# Mutating a minibinder against a Bacteroidales DUF3791 protein

The target was a DUF3791 domain-containing protein from Bacteroidales.

Target sequence: MDKEIHNKVEYVVAIISEFAKAKHLTQSQAFRYLRRFKGISLINLHYNIMHTLRMEDVLDDLTAYCRRQGGAIA

Starting minibinder sequence: SNEGELVTYREIVEAAEELEELVRKKIPSPEARRQAIDLFRSILREIRKEIEEEIGPENVDDRPEGLSEDGKRFARDFKEFKEEMKALLEAQ

The predicted pose of the binder on its target:
Amino acid sequence: MDKEIHNKVEYVVAIISEFAKAKHLTQSQAFRYLRRFKGISLINLHYNIMHTLRMEDVLDDLTAYCRRQGGAIA
Amino acid sequence: SNEGELVTYREIVEAAEELEELVRKKIPSPEARRQAIDLFRSILREIRKEIEEEIGPENVDDRPEGLSEDGKRFARDFKEFKEEMKALLEAQ
């Protein structure tokens, strides 16, 4: 399976794309939201663990984290 | 750095171009490169659109003091994102 990502930038980009799809946003809207509510910072900080998890679990964790940072997207 | 709160559109374009160059150099997968570049270009396009809507298309390259706080934050967020991605790519 091609889900093994060897660098953080590829992973950050992939997460933004998947978050956009899951939340019915454009990629730039997802970027703007995840940046504003510290989602991208969370990814950078915890990359070593996050990239081994299932995408749906990562998206759930990001959703919850961003809401704690003040975001409104459920 | 003393201009970190106020970012011109030209600086945003330069940041995007630098990041695209680093992606081409450091990311070996053609598909991953394309995905990253597409993201950066969609962000650039949206920032330009927001600037044009807030201060007019004739003022896109002008000083950003006329932008709303949200527009200023969006521009700043992308420039900061570029510095973070650059650091990650250089560390790999």

All structures and effects on binding below are a computer model's estimates, presumably reasonable but not measured.

## Round 1: E84M

In the E84M variant, predicted binding was far weaker than in the starting design. Glu84, on the binder's third helix, had formed a salt bridge with target Arg35 and a hydrogen bond to target Asn44. Methionine has no charge and is a poor hydrogen-bond partner, so losing these interactions probably explained the drop. The variant could not be placed reliably on the target and was set aside.

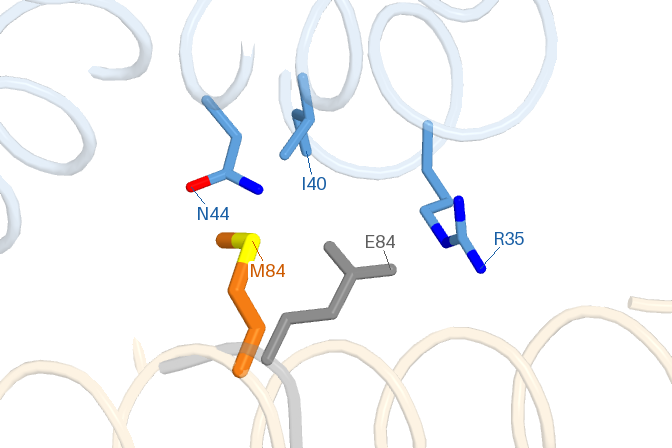
E84M beside target Arg35, Ile40 and Asn44, with the old side chain in gray, the new one in orange and target residues in blue. The close-ups each come from a single predicted structure, whose polar contacts are dashed; the description keeps to bonds found in a majority of the models.

## Round 2: I27S

With I27S in place, the prediction left the starting design as the better binder by a wide margin. Ile27, in a binder loop, had rested against target Glu10, while the variant had no dependable binding position. Even a charged residue such as glutamate has a nonpolar stem, and serine may have been too small and polar to cover it. Ile27 stayed.

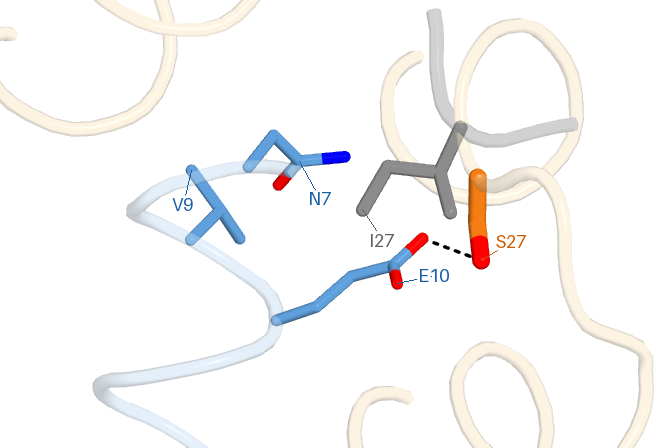
I27S with target Asn7, Val9 and Glu10.

## Round 3: F74N/D77Y

The computed verdict on F74N/D77Y was much poorer binding. On the binder's third helix, Phe74 had packed against target Phe31 and Arg32, and Asp77 against target Arg35. The pair removed an aromatic contact and put a bulky, neutral ring where an acid had faced an arginine. No trustworthy complex emerged, and either mutation could have been responsible. Neither was kept.

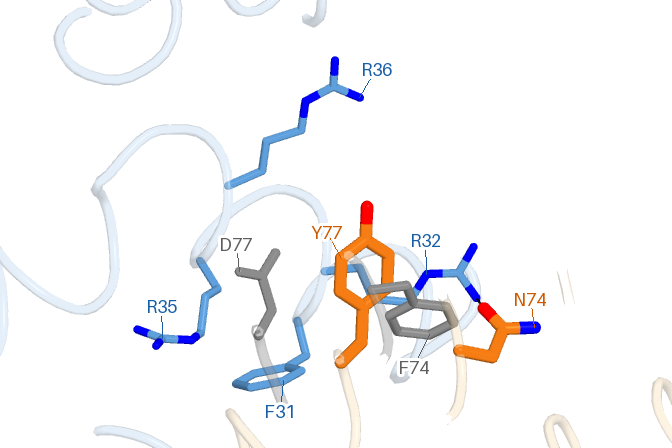
F74N/D77Y with target Phe31, Arg32, Arg35 and Arg36.

## Round 4: I43F/L88F

Predicted affinity after I43F/L88F stood far below that of the starting design. Ile43, on the binder's second helix, had contacted target Ser28 and Phe31, while Leu88, on the third, lay against target Lys8 and Val9. Both positions stayed hydrophobic, which suggested that a larger, rigid ring did not fit at one or both. The modelled complex was too uncertain to confirm this, and the pair was dropped.

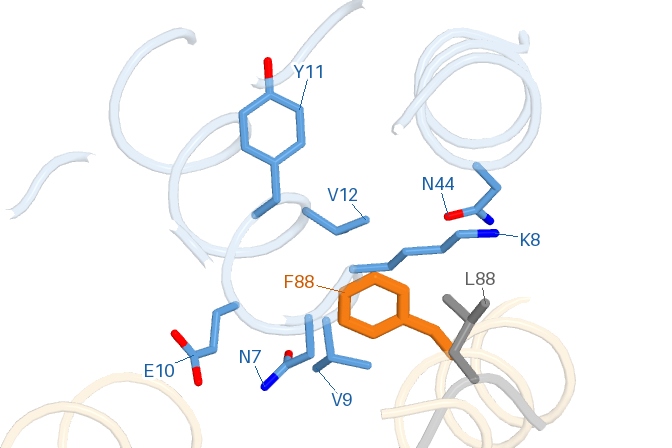
L88F, with the variant laid onto the earlier design's pose, near target residues including Lys8, Val9 and Val12.

## Round 5: F78I

Against the target, the F78I variant was predicted to perform far worse than the starting design. Phe78, on the binder's third helix, had packed against target Phe31, and without it no convincing binding arrangement was found. Isoleucine is also hydrophobic, but it is shorter and branches near the backbone, so the reach or flat face of the ring probably mattered. Phe78 was retained.

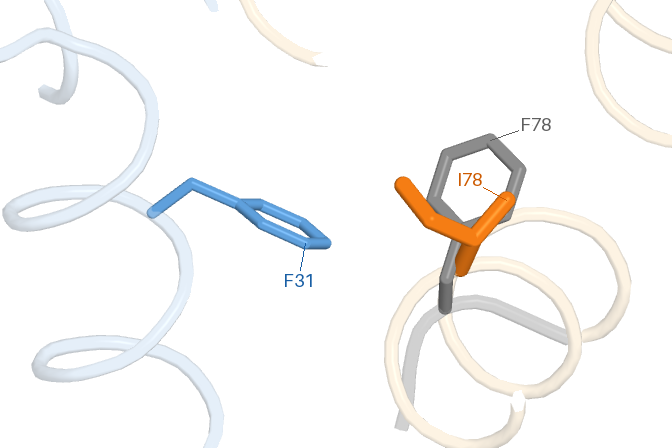
F78I beside target Phe31.

## Round 6: R73Q

In the R73Q variant, modelled binding was stronger than in the starting design. Arg73, on the binder's third helix, had pressed against target Arg36, bringing two positive charges together. Neutral Gln73 made no lasting contact with the target. The likely benefit was relief from repulsion: a contact can cost more than it contributes. This variant became the best design so far.

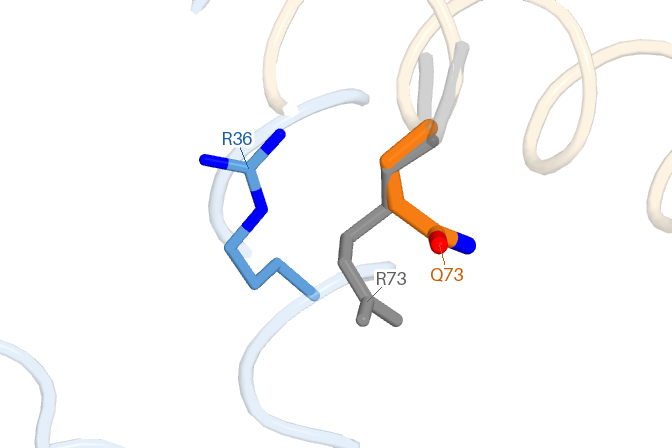
R73Q beside target Arg36.

## Round 7: I47M/G66L

Once I47M/G66L was added, the variant was predicted to outperform the best design so far by a large margin. Neither position 47, on the binder's second helix, nor position 66, in a loop, touched the target consistently before or after. Elsewhere, binder Phe81 gained packing against target Ile16, and binder Gln92 lost a hydrogen bond to target Asn7.

The contacts did not readily explain so large a gain. Altered packing within the binder or a less flexible loop may have helped, but the two mutations were not tested separately. Both were carried forward with R73Q.

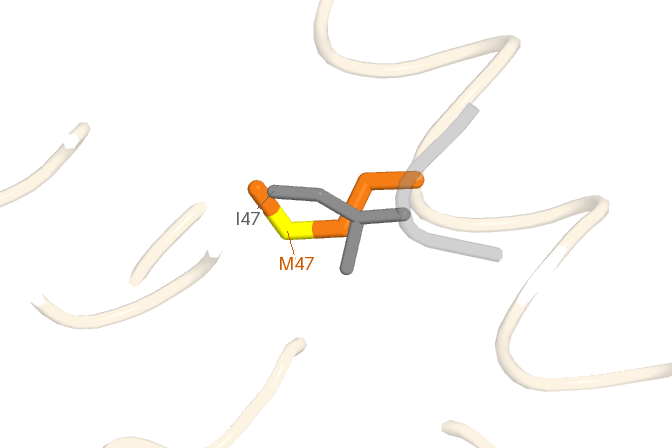
I47M, with no target residue close enough to be drawn.

## Round 8: M85Q

The verdict on M85Q was that predicted binding held about steady. Met85, on the binder's third helix, had packed against target Val9, and Gln85 did the same. The two side chains are similar in length and flexibility, so this contact seemed to tolerate a polar tip. With no clear gain, the best design so far kept Met85.

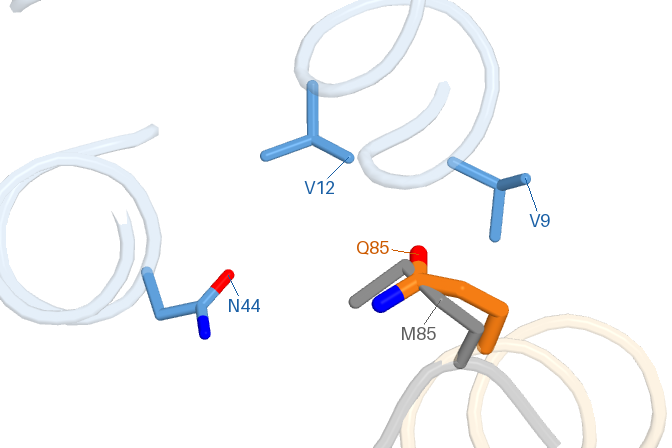
M85Q with target Val9, Val12 and Asn44.

## Round 9: D70S/E84P

Computed affinity after D70S/E84P fell far below that of the best design so far. Both positions lay on the binder's third helix. Asp70, salt-bridged to target Arg32 and Arg36 in the starting design, by now only grazed them, and Ser70 grazed Arg32 alone. Pro84 lost the salt bridge that Glu84 had made with target Arg35.

Proline also tends to disrupt helices, because it lacks the backbone hydrogen needed for their hydrogen bonds. Together with round 1, this made E84P the likelier cause, although D70S could not be excluded. The pair was rejected.

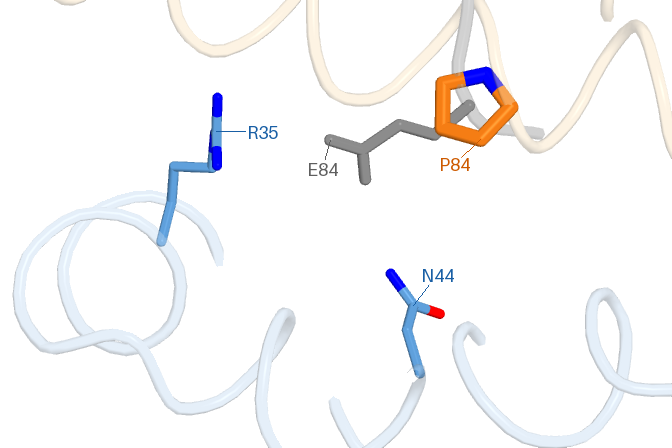
E84P with target Arg35 and Asn44.

## Round 10: T8S/I12V

The T8S/I12V variant performed about on par with the best design so far in the prediction. Thr8, in a binder loop, and Ile12, on the first helix, had no persistent contact with the target, nor did their slightly smaller replacements. Binder Asp77 picked up a contact with target Phe31 without evident benefit. These conservative mutations appeared to be tolerated but were not adopted.

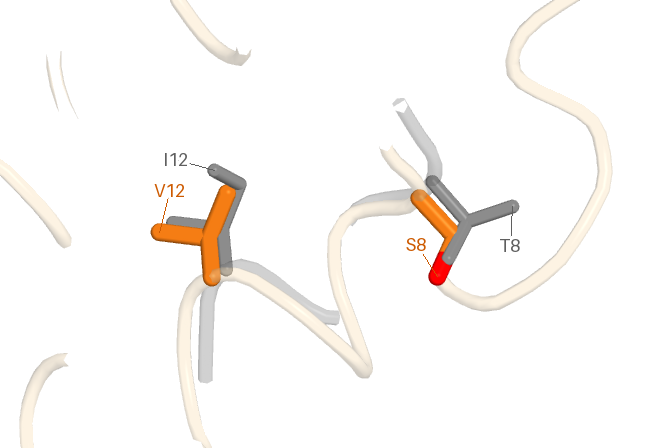
T8S/I12V, with no target residue near enough to show.

## Round 11: E46T/M85Y

In the E46T/M85Y variant, the expected hold on the target was far weaker than in the best design so far. Thr46, on the binder's second helix, touched target Ser28 as Glu46 had. Binder Tyr85 kept methionine's contact with target Val9, reached Val12 and formed a hydrogen bond to Asn44. Meanwhile, binder Phe81 lost its packing against target Ile16.

The bulky tyrosine may have disturbed Phe81, one helical turn away, or threonine may have suited its helix poorly. Added contacts did not ensure a better fit, and neither mutation was kept.

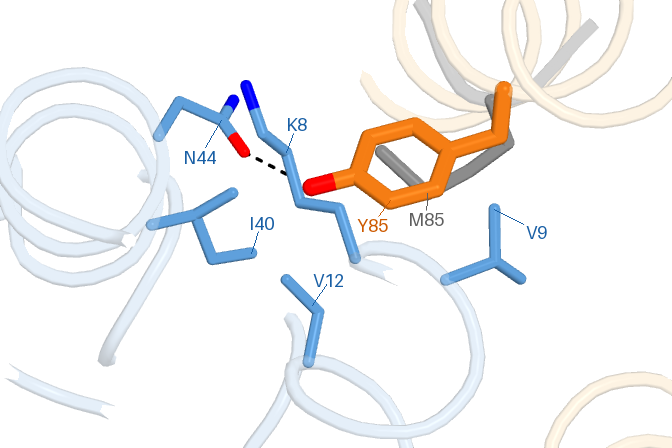
M85Y with target Lys8, Val9, Val12, Ile40 and Asn44.

## Round 12: P28H/E50Q

With P28H/E50Q in place, the variant was predicted roughly to match the best design so far. Pro28, in a binder loop, had leaned on target His6, a contact that His28 gave up. On the second helix, Glu50's salt bridge with target Arg32 dwindled to a glancing touch from Gln50.

Binder Phe74 and Phe81 also lost their contacts with target Phe31 and Ile16, respectively. In possible compensation, binder Asp70 gained a backbone hydrogen bond with target Arg32, and binder Asp77 packed against target Phe31. The pair was not carried forward.

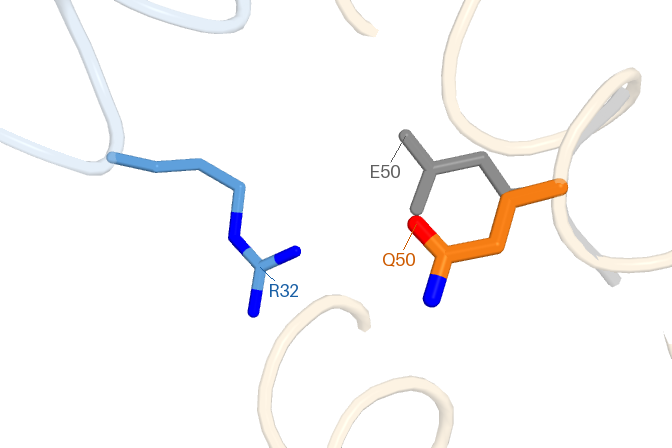
E50Q beside target Arg32.

## Round 13: F74W/L89W

For F74W/L89W, the computed verdict was a large loss of binding. On the binder's third helix, Trp74 kept Phe74's contact with target Arg32 but not with Phe31, while Trp89 kept Leu89's contact with target Val9 and added Asn7. Binder Glu46 gained a hydrogen bond to target Ser28, but binder Phe81 and Leu88 came away from target Ile16 and Val9, respectively. One or both tryptophans were probably too large for the helix to sit closely, and both were discarded.

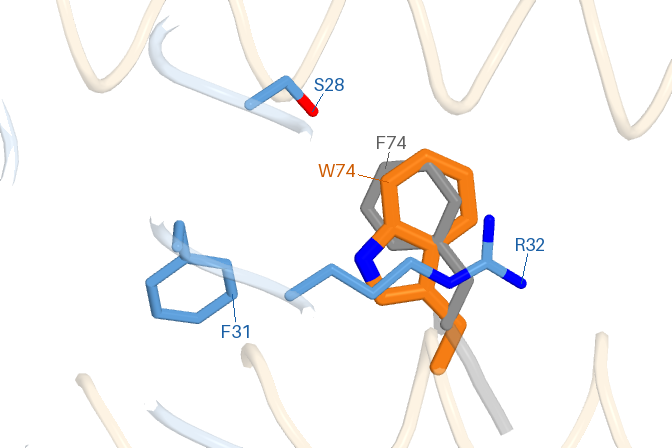
F74W with target Ser28, Phe31 and Arg32.

## Round 14: F81V/L88I

Modelled affinity after F81V/L88I stood below that of the best design so far. Phe81, on the binder's third helix, had spanned a hydrophobic patch formed by target Val12, Ile16, Phe31 and Ile40, whereas Val81 reached only Phe31 and Arg35. Farther along, Ile88 kept Leu88's contact with target Val9 but exchanged Lys8 for Ile5.

Binder Lys26 gained packing and a backbone hydrogen bond with target His6, and binder Asp77 met target Phe31. These gains plausibly failed to offset poorer coverage of the patch, although L88I may also have contributed. Neither mutation was retained.

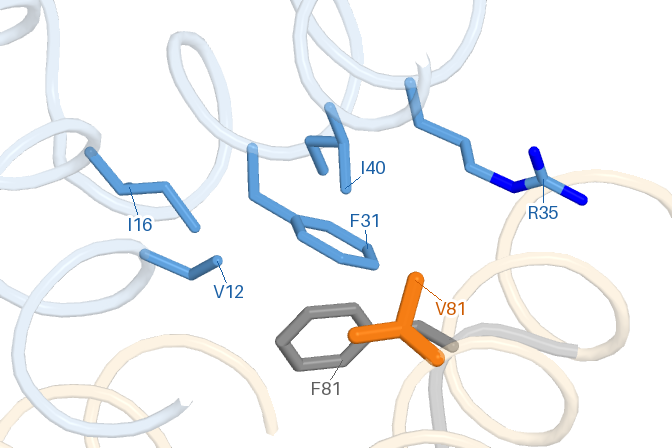
F81V with target Val12, Ile16, Phe31, Arg35 and Ile40.

## Round 15: Q92A

Against the target, the Q92A variant was expected to do about as well as the best design so far. Gln92, at the binder's C terminus, had only brushed target Ile5, and Ala92 made no sustained contact. Shortening such a peripheral side chain apparently changed little, and Gln92 stayed.

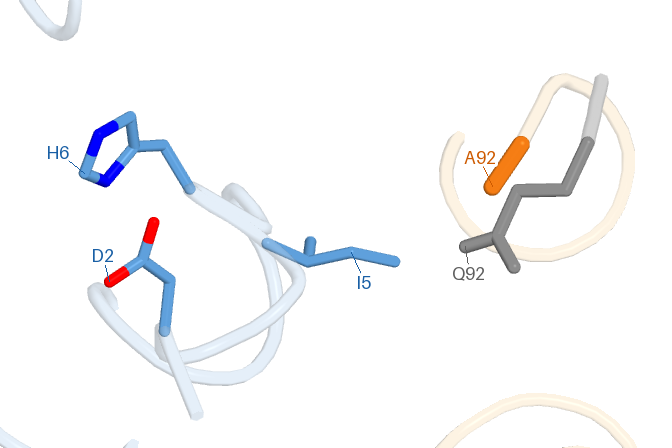
Q92A with target Asp2, Ile5 and His6.

## Round 16: K82L/M85Q

In the K82L/M85Q variant, predicted binding was stronger than in the best design so far. On the binder's third helix, neither Lys82 nor Leu82 made a stable contact with the target, and Gln85 packed against target Val9 as Met85 had. Binder Phe40, on the second helix, gained packing against target Val13.

M85Q alone had made little difference to the same design in round 8, so the gain pointed to K82L, by itself or in cooperation with Gln85. Leucine may have adjusted how the binder's helices sat together. Both mutations were kept.

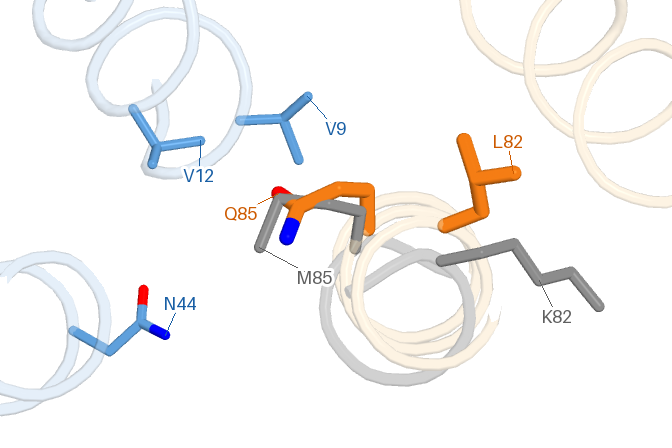
K82L/M85Q with target Val9, Val12 and Asn44.

## The final design: I47M/G66L/R73Q/K82L/M85Q

The best design overall came from round 16. It was predicted to bind far better than the starting design, and its interface was modelled with confidence.

Final sequence: SNEGELVTYREIVEAAEELEELVRKKIPSPEARRQAIDLFRSILREMRKEIEEEIGPENVDDRPELLSEDGKQFARDFKEFLEEQKALLEAQ

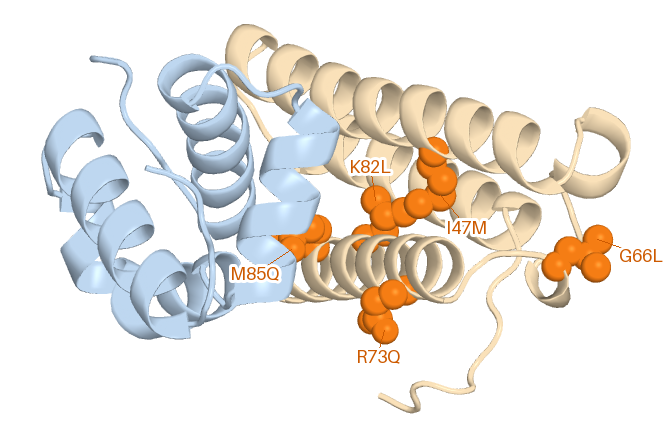
The whole final complex, with the target in pale blue, the binder in pale orange and the side chains that differ from the start as orange spheres.

## What this target wants from a binder

The predictions favored a hydrophobic center built on the binder's second and third helices. Binder Phe74, Phe78, Phe81 and Ile43 gathered around target Phe31, with Phe81 also covering target Val12, Ile16 and Ile40. The case for phenylalanine was clearest at position 78, which was tested alone. Binder Gln35, Ala36, Leu39 and Phe40 surrounded target Val13, and binder Ser42 hydrogen-bonded to target Gln27, although these positions were never varied.

Beside this center, medium-sized side chains were favored: isoleucine at binder position 27 against target Glu10, and leucines at 88 and 89 with glutamine or methionine at 85 against target Val9. Target Arg35 was met by acids at binder positions 77, 80 and 84, and both variants lacking Glu84 had far poorer predicted binding. Binder Glu50's salt bridge with target Arg32 seemed more dispensable. Away from the interface, the predictions favored binder Met47 with Leu66, and Leu82 alongside Gln85.

The predictions argued against arginine at binder position 73, where neutral glutamine avoided the like charge of target Arg36. They also disfavored smaller side chains in place of binder Ile27 or the central phenylalanines, and proline at 84. Every variant that put a larger aromatic residue into the interface fared much worse, though each carried two mutations.